Biochemist: The surface this nanobody covers spans two helical stretches, a strand and nearby loops of RAD51 homolog 3, a DNA repair protein.

The target is: MQLAVDVQIPECFGGVEGEAVFIDTEGSFMVDRVVDLATACIQHLHLIAGMHMGEEHPKALEDFTLENILSHIYYFRCRDYTELLAQVYLLPDFLSEHSKVRLVIVDGIASPFRHDLDDLSLRTRLLNGLAQQMISLANNHKLAVSILS

The starting nanobody, numbered sequentially, is: QVQLVESGGGSVQAGGSLRLSCAASGSISDIVQMAWFRQAPGKGREGVAVILEIKRYADAVKGRFTISQDNAKNTLYLQMNSLKPEDTAMYYCAAKDYDSYIRFSIDDPDGYYWGQGTQVTVSS

A model of the two together, with the target as the first chain:
């Protein structure tokens, strides 16, 4: 969750001013946790802006608000491997329509495969194929991918 | 498809209370987020309250309005206390499902199914 906030940090603070995609396979995403992290980040950047002599830092923070941070996180819930595979298949089109996305997070990438598939060999092949698709996606769209198991 | 029908609107004097209800029907098992929006004359729709795992409120209504939902998630409520003339608006029930992405901003109107609205008028 921290990365989904940090990717939005303005460039003058060393950030990338990007958006985030969060693919949740375990249902572990907590909106109140993101609210806490965003609030802390906003407070920290305002403190830093007070140490700079100019208009660049305060102006960059005019739109760095809780509601704007929440609006730049695209949350997808995938409850089984079929939904996860479908979402990854559609993701290139989504990213082409949302060119500010600089981070894709997949939380619990292996979880749907453990729940839905008993064949270990098939499960390994599908998981490896999915991981390769995510790496190709990162290269083709010049964004970071964070995969959490 | 989700269908939403609001009720409970009406006219009330400032300081009064109203309770809005919203009945959801159709494919309601896939609903993940419900909300109340409002639209005053000549203004855009604005978020009032949203419920998912936690309840979040617009600053203008915090402490006065309460969003709640029944256990079956087919009825959404908005308890409005200490009403002010600036609360006068058409109030809309809204719902999202998992068919697309979700953004958790209270002001984000995208991806919702909408009700027809119920009018709330607060006189001074």
């Amino acid at each position: 969750m921290q990365l989904a906030v940090d990717v939005q940090i303005p460039e003058c603070f060393g950030g990338v001013e990007g958006e985030a995609v969060f693919i949740d396979t375990e249902g572990s995403f907590m909106v109140d946790r993101v609210v806490d992290l965003a609030t802390a980040c906003i407070q920290h950047l305002h403190l830093i802006a007070g140490m700079h002599m100019g208009e660049e830092h305060p102006k960059a923070l005019e739109d760095f608000t809780l509601e704007n941070i929440l609006s730049h996180i695209y949350y997808f819930r995938c409850r089984d491997y079929t939904e996860l595979l479908a979402q990854v298949y559609l993701l290139p089109d989504f990213l082409s329509e949302h060119s500010k996305v600089r981070l894709v997070i997949v939380d619990g990438i292996a979880s749907p495969f453990r729940h839905d598939l008993d064949d270990l060999s098939l499960r390994t092949r599908l998981l490896n194929g999915l991981a390769q698709q995510m790496i190709s996606l990162a290269n083709n769209h010049k964004l970071a991918v964070s995969i959490l198991s | 498809q989700v269908q939403l029908v609001e009720s409970g609107g009406g006219s009330v004097q400032a300081g009064g209370s109203l309770r809005l209800s919203c009945a959801a029907s159709g494919s309601i098992s896939d609903i993940v987020q419900m909300a109340w929006f409002r639209q005053a004359p000549g203004k855009g729709r604005e978020g009032v309250a949203v419920i998912l795992e936690i309840k979040r409120y617009a600053d203008a209504v915090k402490g006065r309005f309460t969003i709640s939902q029944d256990n079956a998630k087919n009825t959404l409520y908005l308890q409005m206390n200490s009403l002010k003339p600036e609360d006068t608006a058409m109030y809309y029930c809204a719902a999202k499902d998992y068919d697309s992405y979700i953004r958790f901003s209270i002001d984000d109107p995208d991806g919702y199914y909408w009700g027809q609205g119920t009018q709330v008028t607060v006189s001074s």

Structural biologist: The binder's CDR2 faces the target's acidic Asp32 and Glu67, while CDR3 runs along the strand around Tyr75 and over to Glu67. Every structure and outcome here is computed, with no binding measured.

Biochemist: In the binder's CDR3, does Ser105 to Gln predict stronger or weaker binding?

Structural biologist: Much weaker. Serine hydrogen-bonds to the target's Glu67, including its backbone, and rests against Leu70 and Ser71. Glutamine yields no reliable pose, perhaps because it is too long.

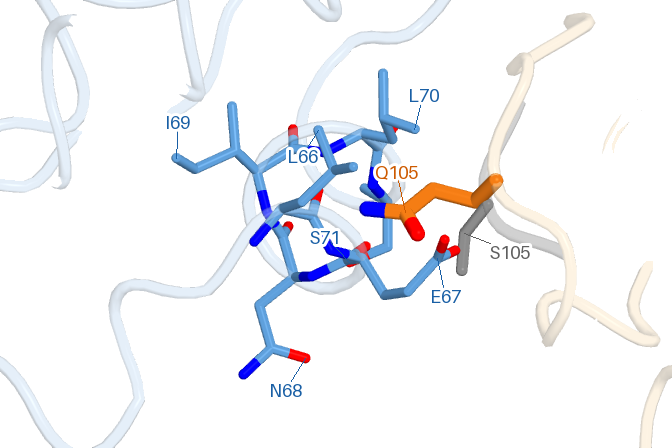
Ser105 to Gln overlaid on the earlier pose near Glu67, Leu70 and Ser71, with the old side chain gray, the new orange and target residues blue. The close-ups each come from a single predicted structure, whose polar contacts are dashed; some don't hold up in repeat predictions, and the text doesn't count them.

Biochemist: Would you class Ile106 to Tyr as enhancing, reducing or neutral for predicted affinity?

Structural biologist: Reducing. Isoleucine lies against the target's Glu67 and hydrogen-bonds to it through the backbone. Tyrosine leaves the placement uncertain; its ring may disturb that arrangement.

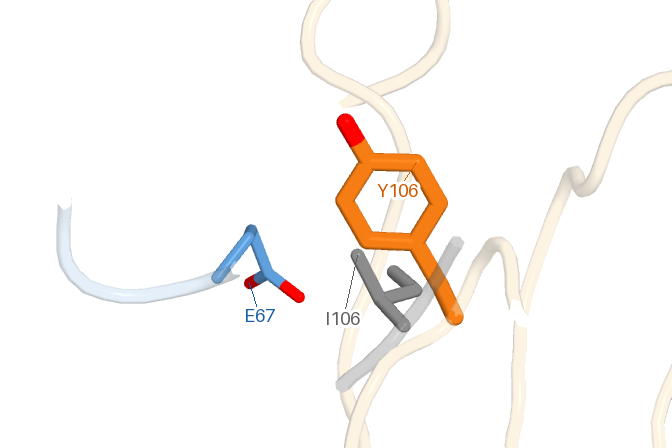
Ile106 to Tyr beside the target's Glu67.

Biochemist: Tighter or looser after Asp107 to Lys?

Structural biologist: Tighter, as modelled. This CDR3 aspartate only grazes the target's Glu67, whereas lysine lies against it and hydrogen-bonds to Asn68. Reversing a negative charge beside glutamate plausibly helps. The binder's Ile54 also gains contact with Val35. This design becomes the current lead.

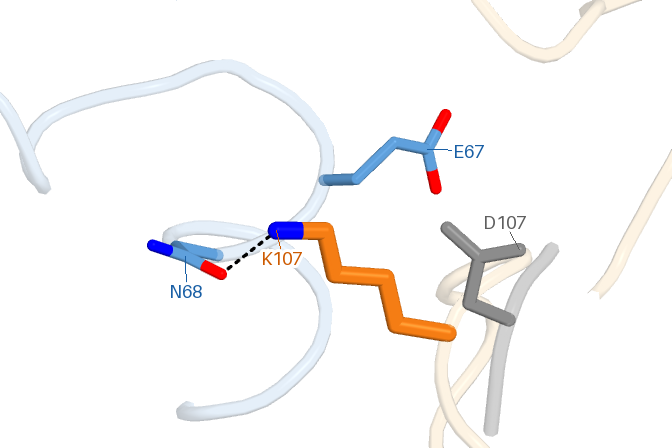
Asp107 to Lys with the target's Glu67 and Asn68.

Biochemist: What's Ile102 to Tyr likely to do to binding?

Structural biologist: Likely diminish it sharply. This CDR3 isoleucine makes a backbone-to-backbone hydrogen bond with the target's Tyr75. No dependable pose emerges with tyrosine, possibly because a branched side chain better supports strand pairing.

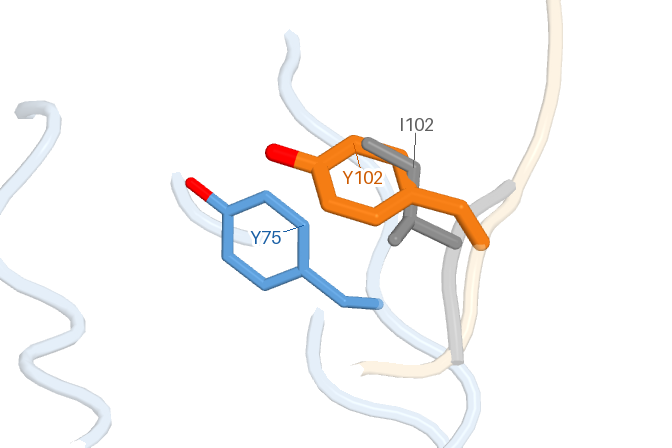
Ile102 to Tyr beside the target's Tyr75.

Biochemist: Is Ser105 to Gly stronger or weaker than the current lead?

Structural biologist: Neither; predicted binding is about equal, so serine stays. Glycine gives up the Glu67 hydrogen bonds and only brushes the target's Glu67, Leu70 and Ser71. The binder's Lys107 loses its packing against Glu67, but Asp108 gains a hydrogen bond to Ser71, perhaps compensating.

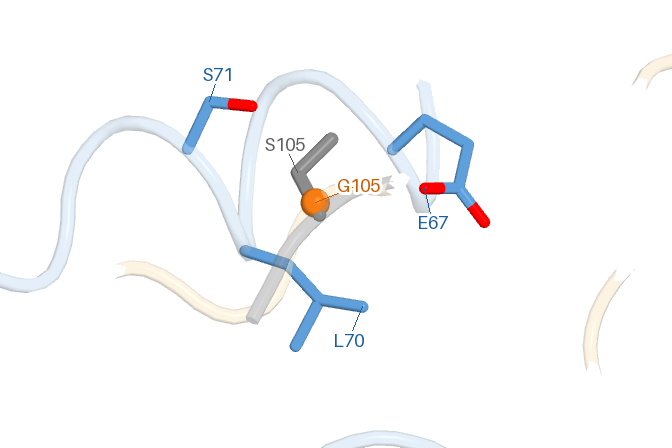
Ser105 to Gly near the target's Glu67, Leu70 and Ser71.

Biochemist: How would you categorise Glu53 to Ile with Ile106 to Arg?

Structural biologist: Strongly affinity-reducing, by prediction. CDR2's Glu53 sits near the like-charged Asp32, yet contacts the target's Met30 and Asp32 and hydrogen-bonds to the Val31 and Asp32 backbone. Isoleucine lacks those polar groups, and arginine alters a Glu67 contact. The pair gives no trustworthy pose, and either mutation could be responsible.

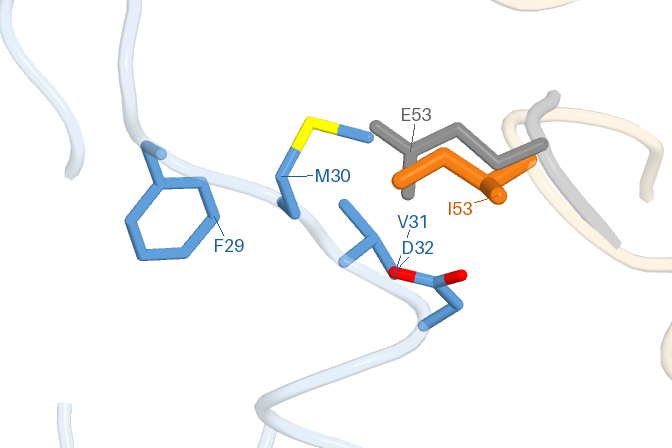
Glu53 to Ile overlaid on the earlier pose near the target's Met30, Val31 and Asp32.

Biochemist: Tighter or looser with Ser105 to Leu?

Structural biologist: Far looser in the prediction, with no settled pose. Leucine and glutamine both fare badly while glycine is tolerated, suggesting that limited room by the target's Glu67, Leu70 and Ser71 matters more than serine's hydroxyl.

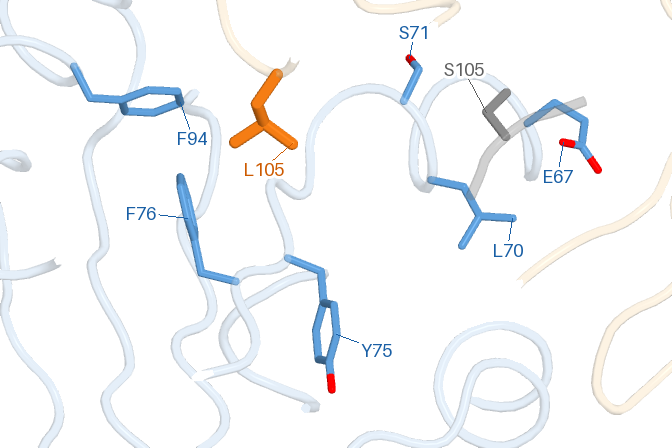
Ser105 to Leu overlaid on the earlier pose near the target's Glu67, Leu70 and Ser71.

Biochemist: What should Ile54 to Trp do, in CDR2?

Structural biologist: Likely weaken binding greatly. Isoleucine touches the target's Asp32 and Val35; tryptophan meets Val31 instead, and the binder's Glu53 loses its hydrogen bond to the Val31 backbone. The broad ring may displace the loop.

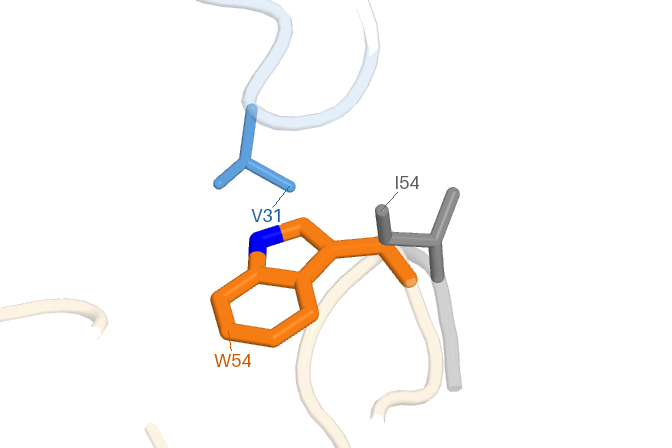
Ile54 to Trp near the target's Val31, with the old binder overlaid on the new pose.

Biochemist: Do Leu52 to Val and Ile54 to Arg make a stronger or weaker binder?

Structural biologist: A stronger one, computationally, and both are carried forward. Valine keeps leucine's contact with the target's Val31. Arginine gives up Val35 but forms salt bridges with Asp32 and Asp36, plus a backbone hydrogen bond to Asp32. The binder's Ser105 also settles against Glu67. Charge pairing is a plausible explanation, though neither mutation is isolated.

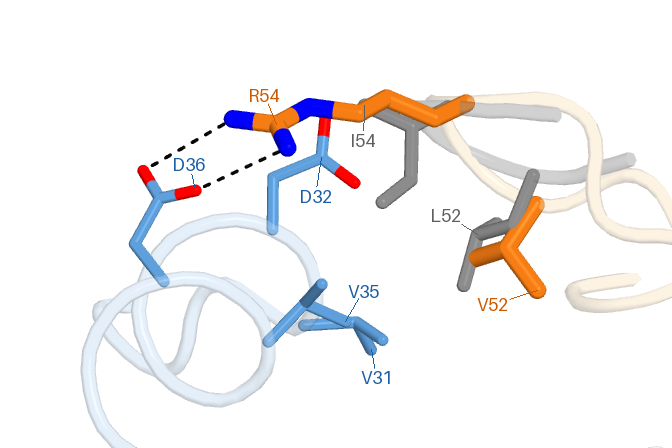
Leu52 to Val and Ile54 to Arg with the target's Val31, Asp32, Val35 and Asp36.

Biochemist: Which category fits Tyr101 to Ile with Ile106 to Thr?

Structural biologist: Heavily affinity-reducing, as computed. In the current lead, CDR3's Tyr101 nestles against the target's Tyr74, Phe76 and Phe94, and Ile106 against Glu67. With both shrunk, the pose is unreliable, and their effects cannot be separated.

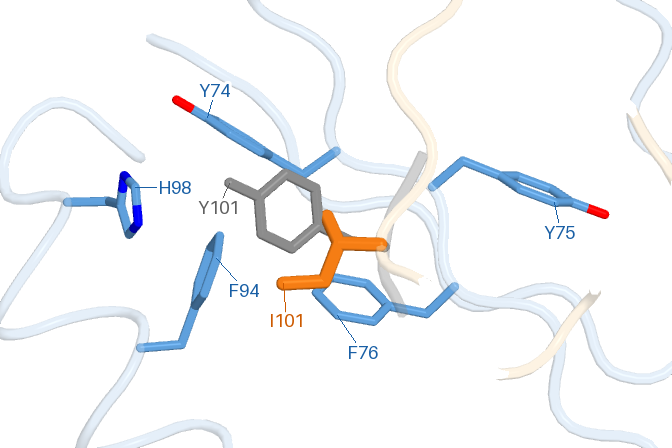
Tyr101 to Ile near the target's Tyr74, Phe76 and Phe94.

Biochemist: Tighter or looser with Ile102 to Tyr on this newer lead?

Structural biologist: Again predicted far looser. Isoleucine here both packs against the target's Tyr75 and pairs with its backbone. Tyrosine again leaves the pose unresolved, so the CDR2 mutations do not rescue it.

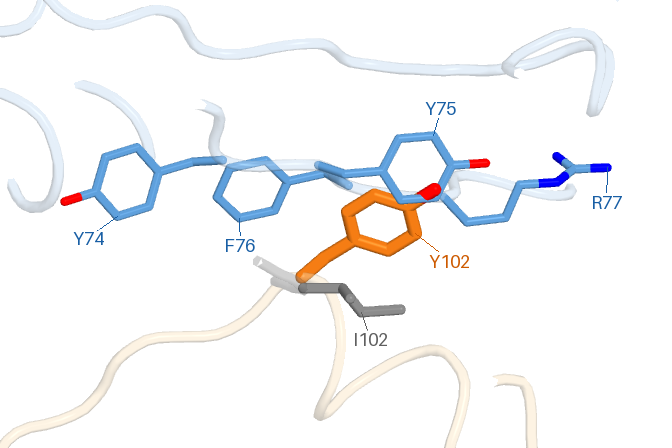
Ile102 to Tyr overlaid on the earlier pose along the target's Tyr74 to Arg77.

Biochemist: What's the likely effect of Arg56 to His?

Structural biologist: A large expected loss of binding, without a credible pose. This CDR2 arginine forms a salt bridge with the target's Glu67. Histidine, shorter and mostly uncharged, probably cannot replace it.

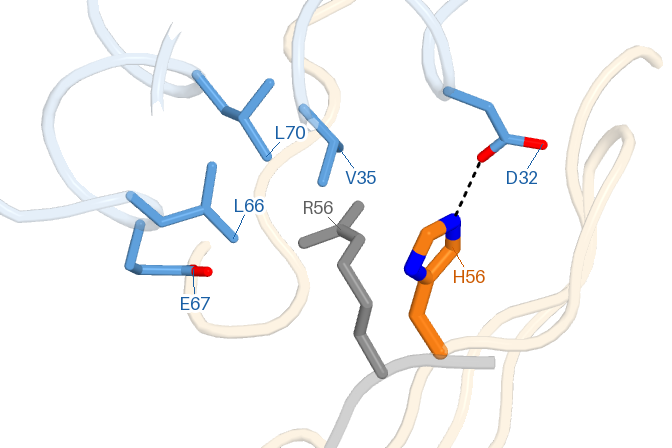
Arg56 to His near the target's Val35 and Glu67.

Biochemist: Stronger or weaker with Lys107 to Tyr?

Structural biologist: Predicted much weaker, with uncertain docking. Lysine lies along the target's Glu67 and hydrogen-bonds to Asn68. Tyrosine is stiffer and uncharged, which presumably suits this acidic spot poorly.

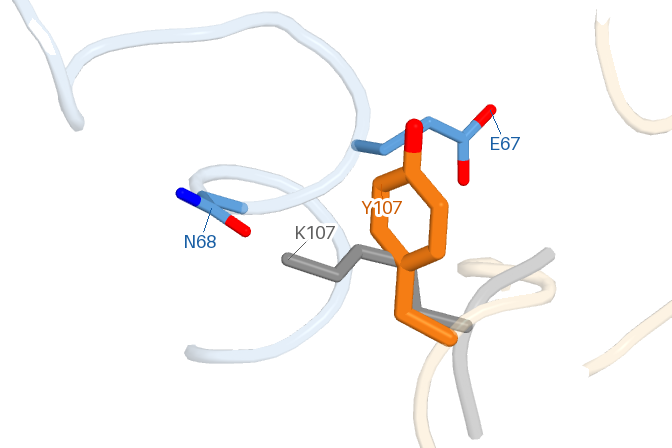
Lys107 to Tyr beside the target's Glu67 and Asn68.

Biochemist: How would you class Tyr101 to Gly?

Structural biologist: Affinity-enhancing in the model, making it the current lead. Glycine abandons the target's Tyr74, Phe76 and Phe94 and only skims Tyr75. Elsewhere, the binder's Tyr98 gains a hydrogen bond to the Phe29 backbone, and Val52 reaches Asp32. Glu53 swaps its earlier Asp32 contacts for a hydrogen bond from its own backbone, while Arg54 loses its Asp32 salt bridge. These trades don't clearly explain the gain; flexibility may let CDR3 settle better.

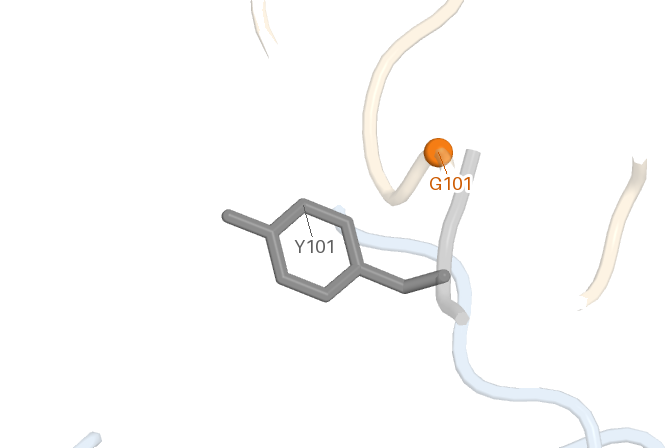
Tyr101 to Gly, with the old binder overlaid on the new pose.

Biochemist: Tighter or looser after Arg56 to Tyr with Ile102 to Phe?

Structural biologist: Far looser, by prediction, with no convincing pose. Arg56 contacts the target's Val35 and bridges to Glu67; Ile102 pairs with Tyr75 and touches Phe76. Lost charge, added bulk or both could be the cause.

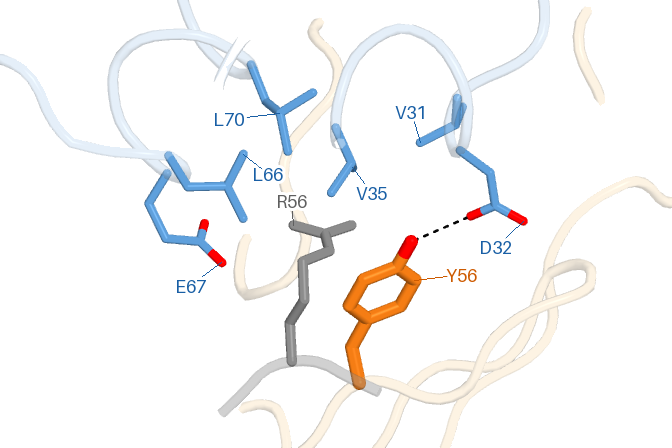
Arg56 to Tyr near the target's Val35 and Glu67.

Biochemist: What are Ile102 to Phe and Ser105 to Phe likely to do together?

Structural biologist: Likely diminish binding severely, leaving no definite pose. Rings replace the isoleucine against the target's Tyr75 and Phe76 and the serine tucked beside Glu67, Leu70 and Ser71. Crowding would fit earlier designs, though neither mutation can be singled out.

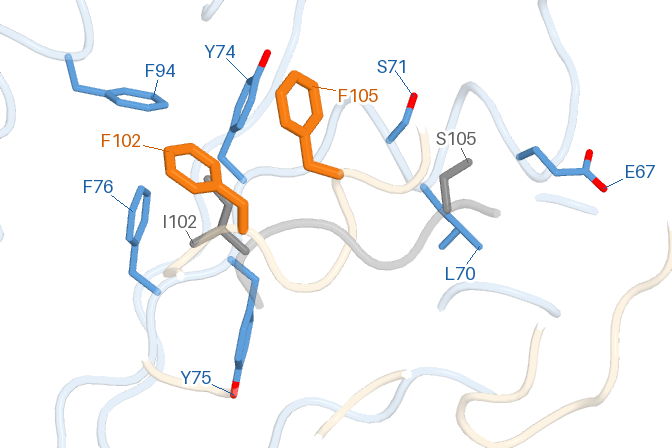
Ile102 to Phe and Ser105 to Phe near the target's Glu67, Leu70, Ser71, Tyr75 and Phe76.

Biochemist: Which design comes out best overall?

Structural biologist: The one carrying Leu52 to Val, Ile54 to Arg, Tyr101 to Gly and Asp107 to Lys. It is predicted to bind far better than the start, with a confidently modelled interface.

Its sequence is: QVQLVESGGGSVQAGGSLRLSCAASGSISDIVQMAWFRQAPGKGREGVAVIVERKRYADAVKGRFTISQDNAKNTLYLQMNSLKPEDTAMYYCAAKDYDSGIRFSIKDPDGYYWGQGTQVTVSS

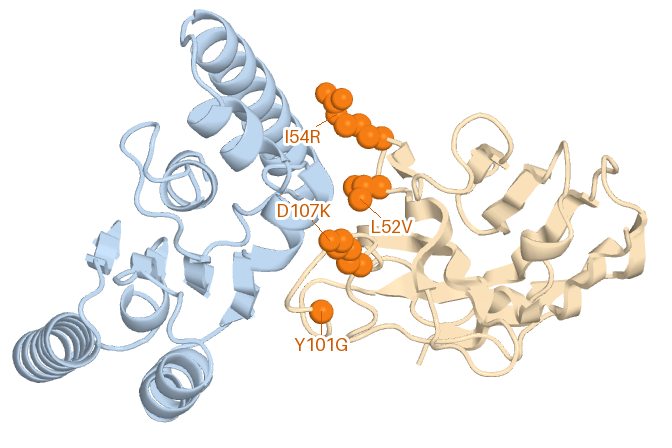
The final complex, with the target pale blue, the binder pale orange and mutated side chains as orange spheres.

Biochemist: So what does this target want from a binder?

Structural biologist: The predictions favor positive side chains facing its acidic helices: Arg54 by the target's Asp36, and Arg56 and Lys107 by Glu67. They favor Ile102 pairing with the Tyr75 strand, Ile106 against Glu67, a small residue at 105 and glycine at 101. The binder's Tyr98 and Phe104, never varied, cover the target's Phe29, Val31 and Tyr75, while Asp99 pairs with Arg79. The models argue against enlarging 105, removing the positive charge at 56 or 107, and putting aromatic rings at 54, 102 or 106.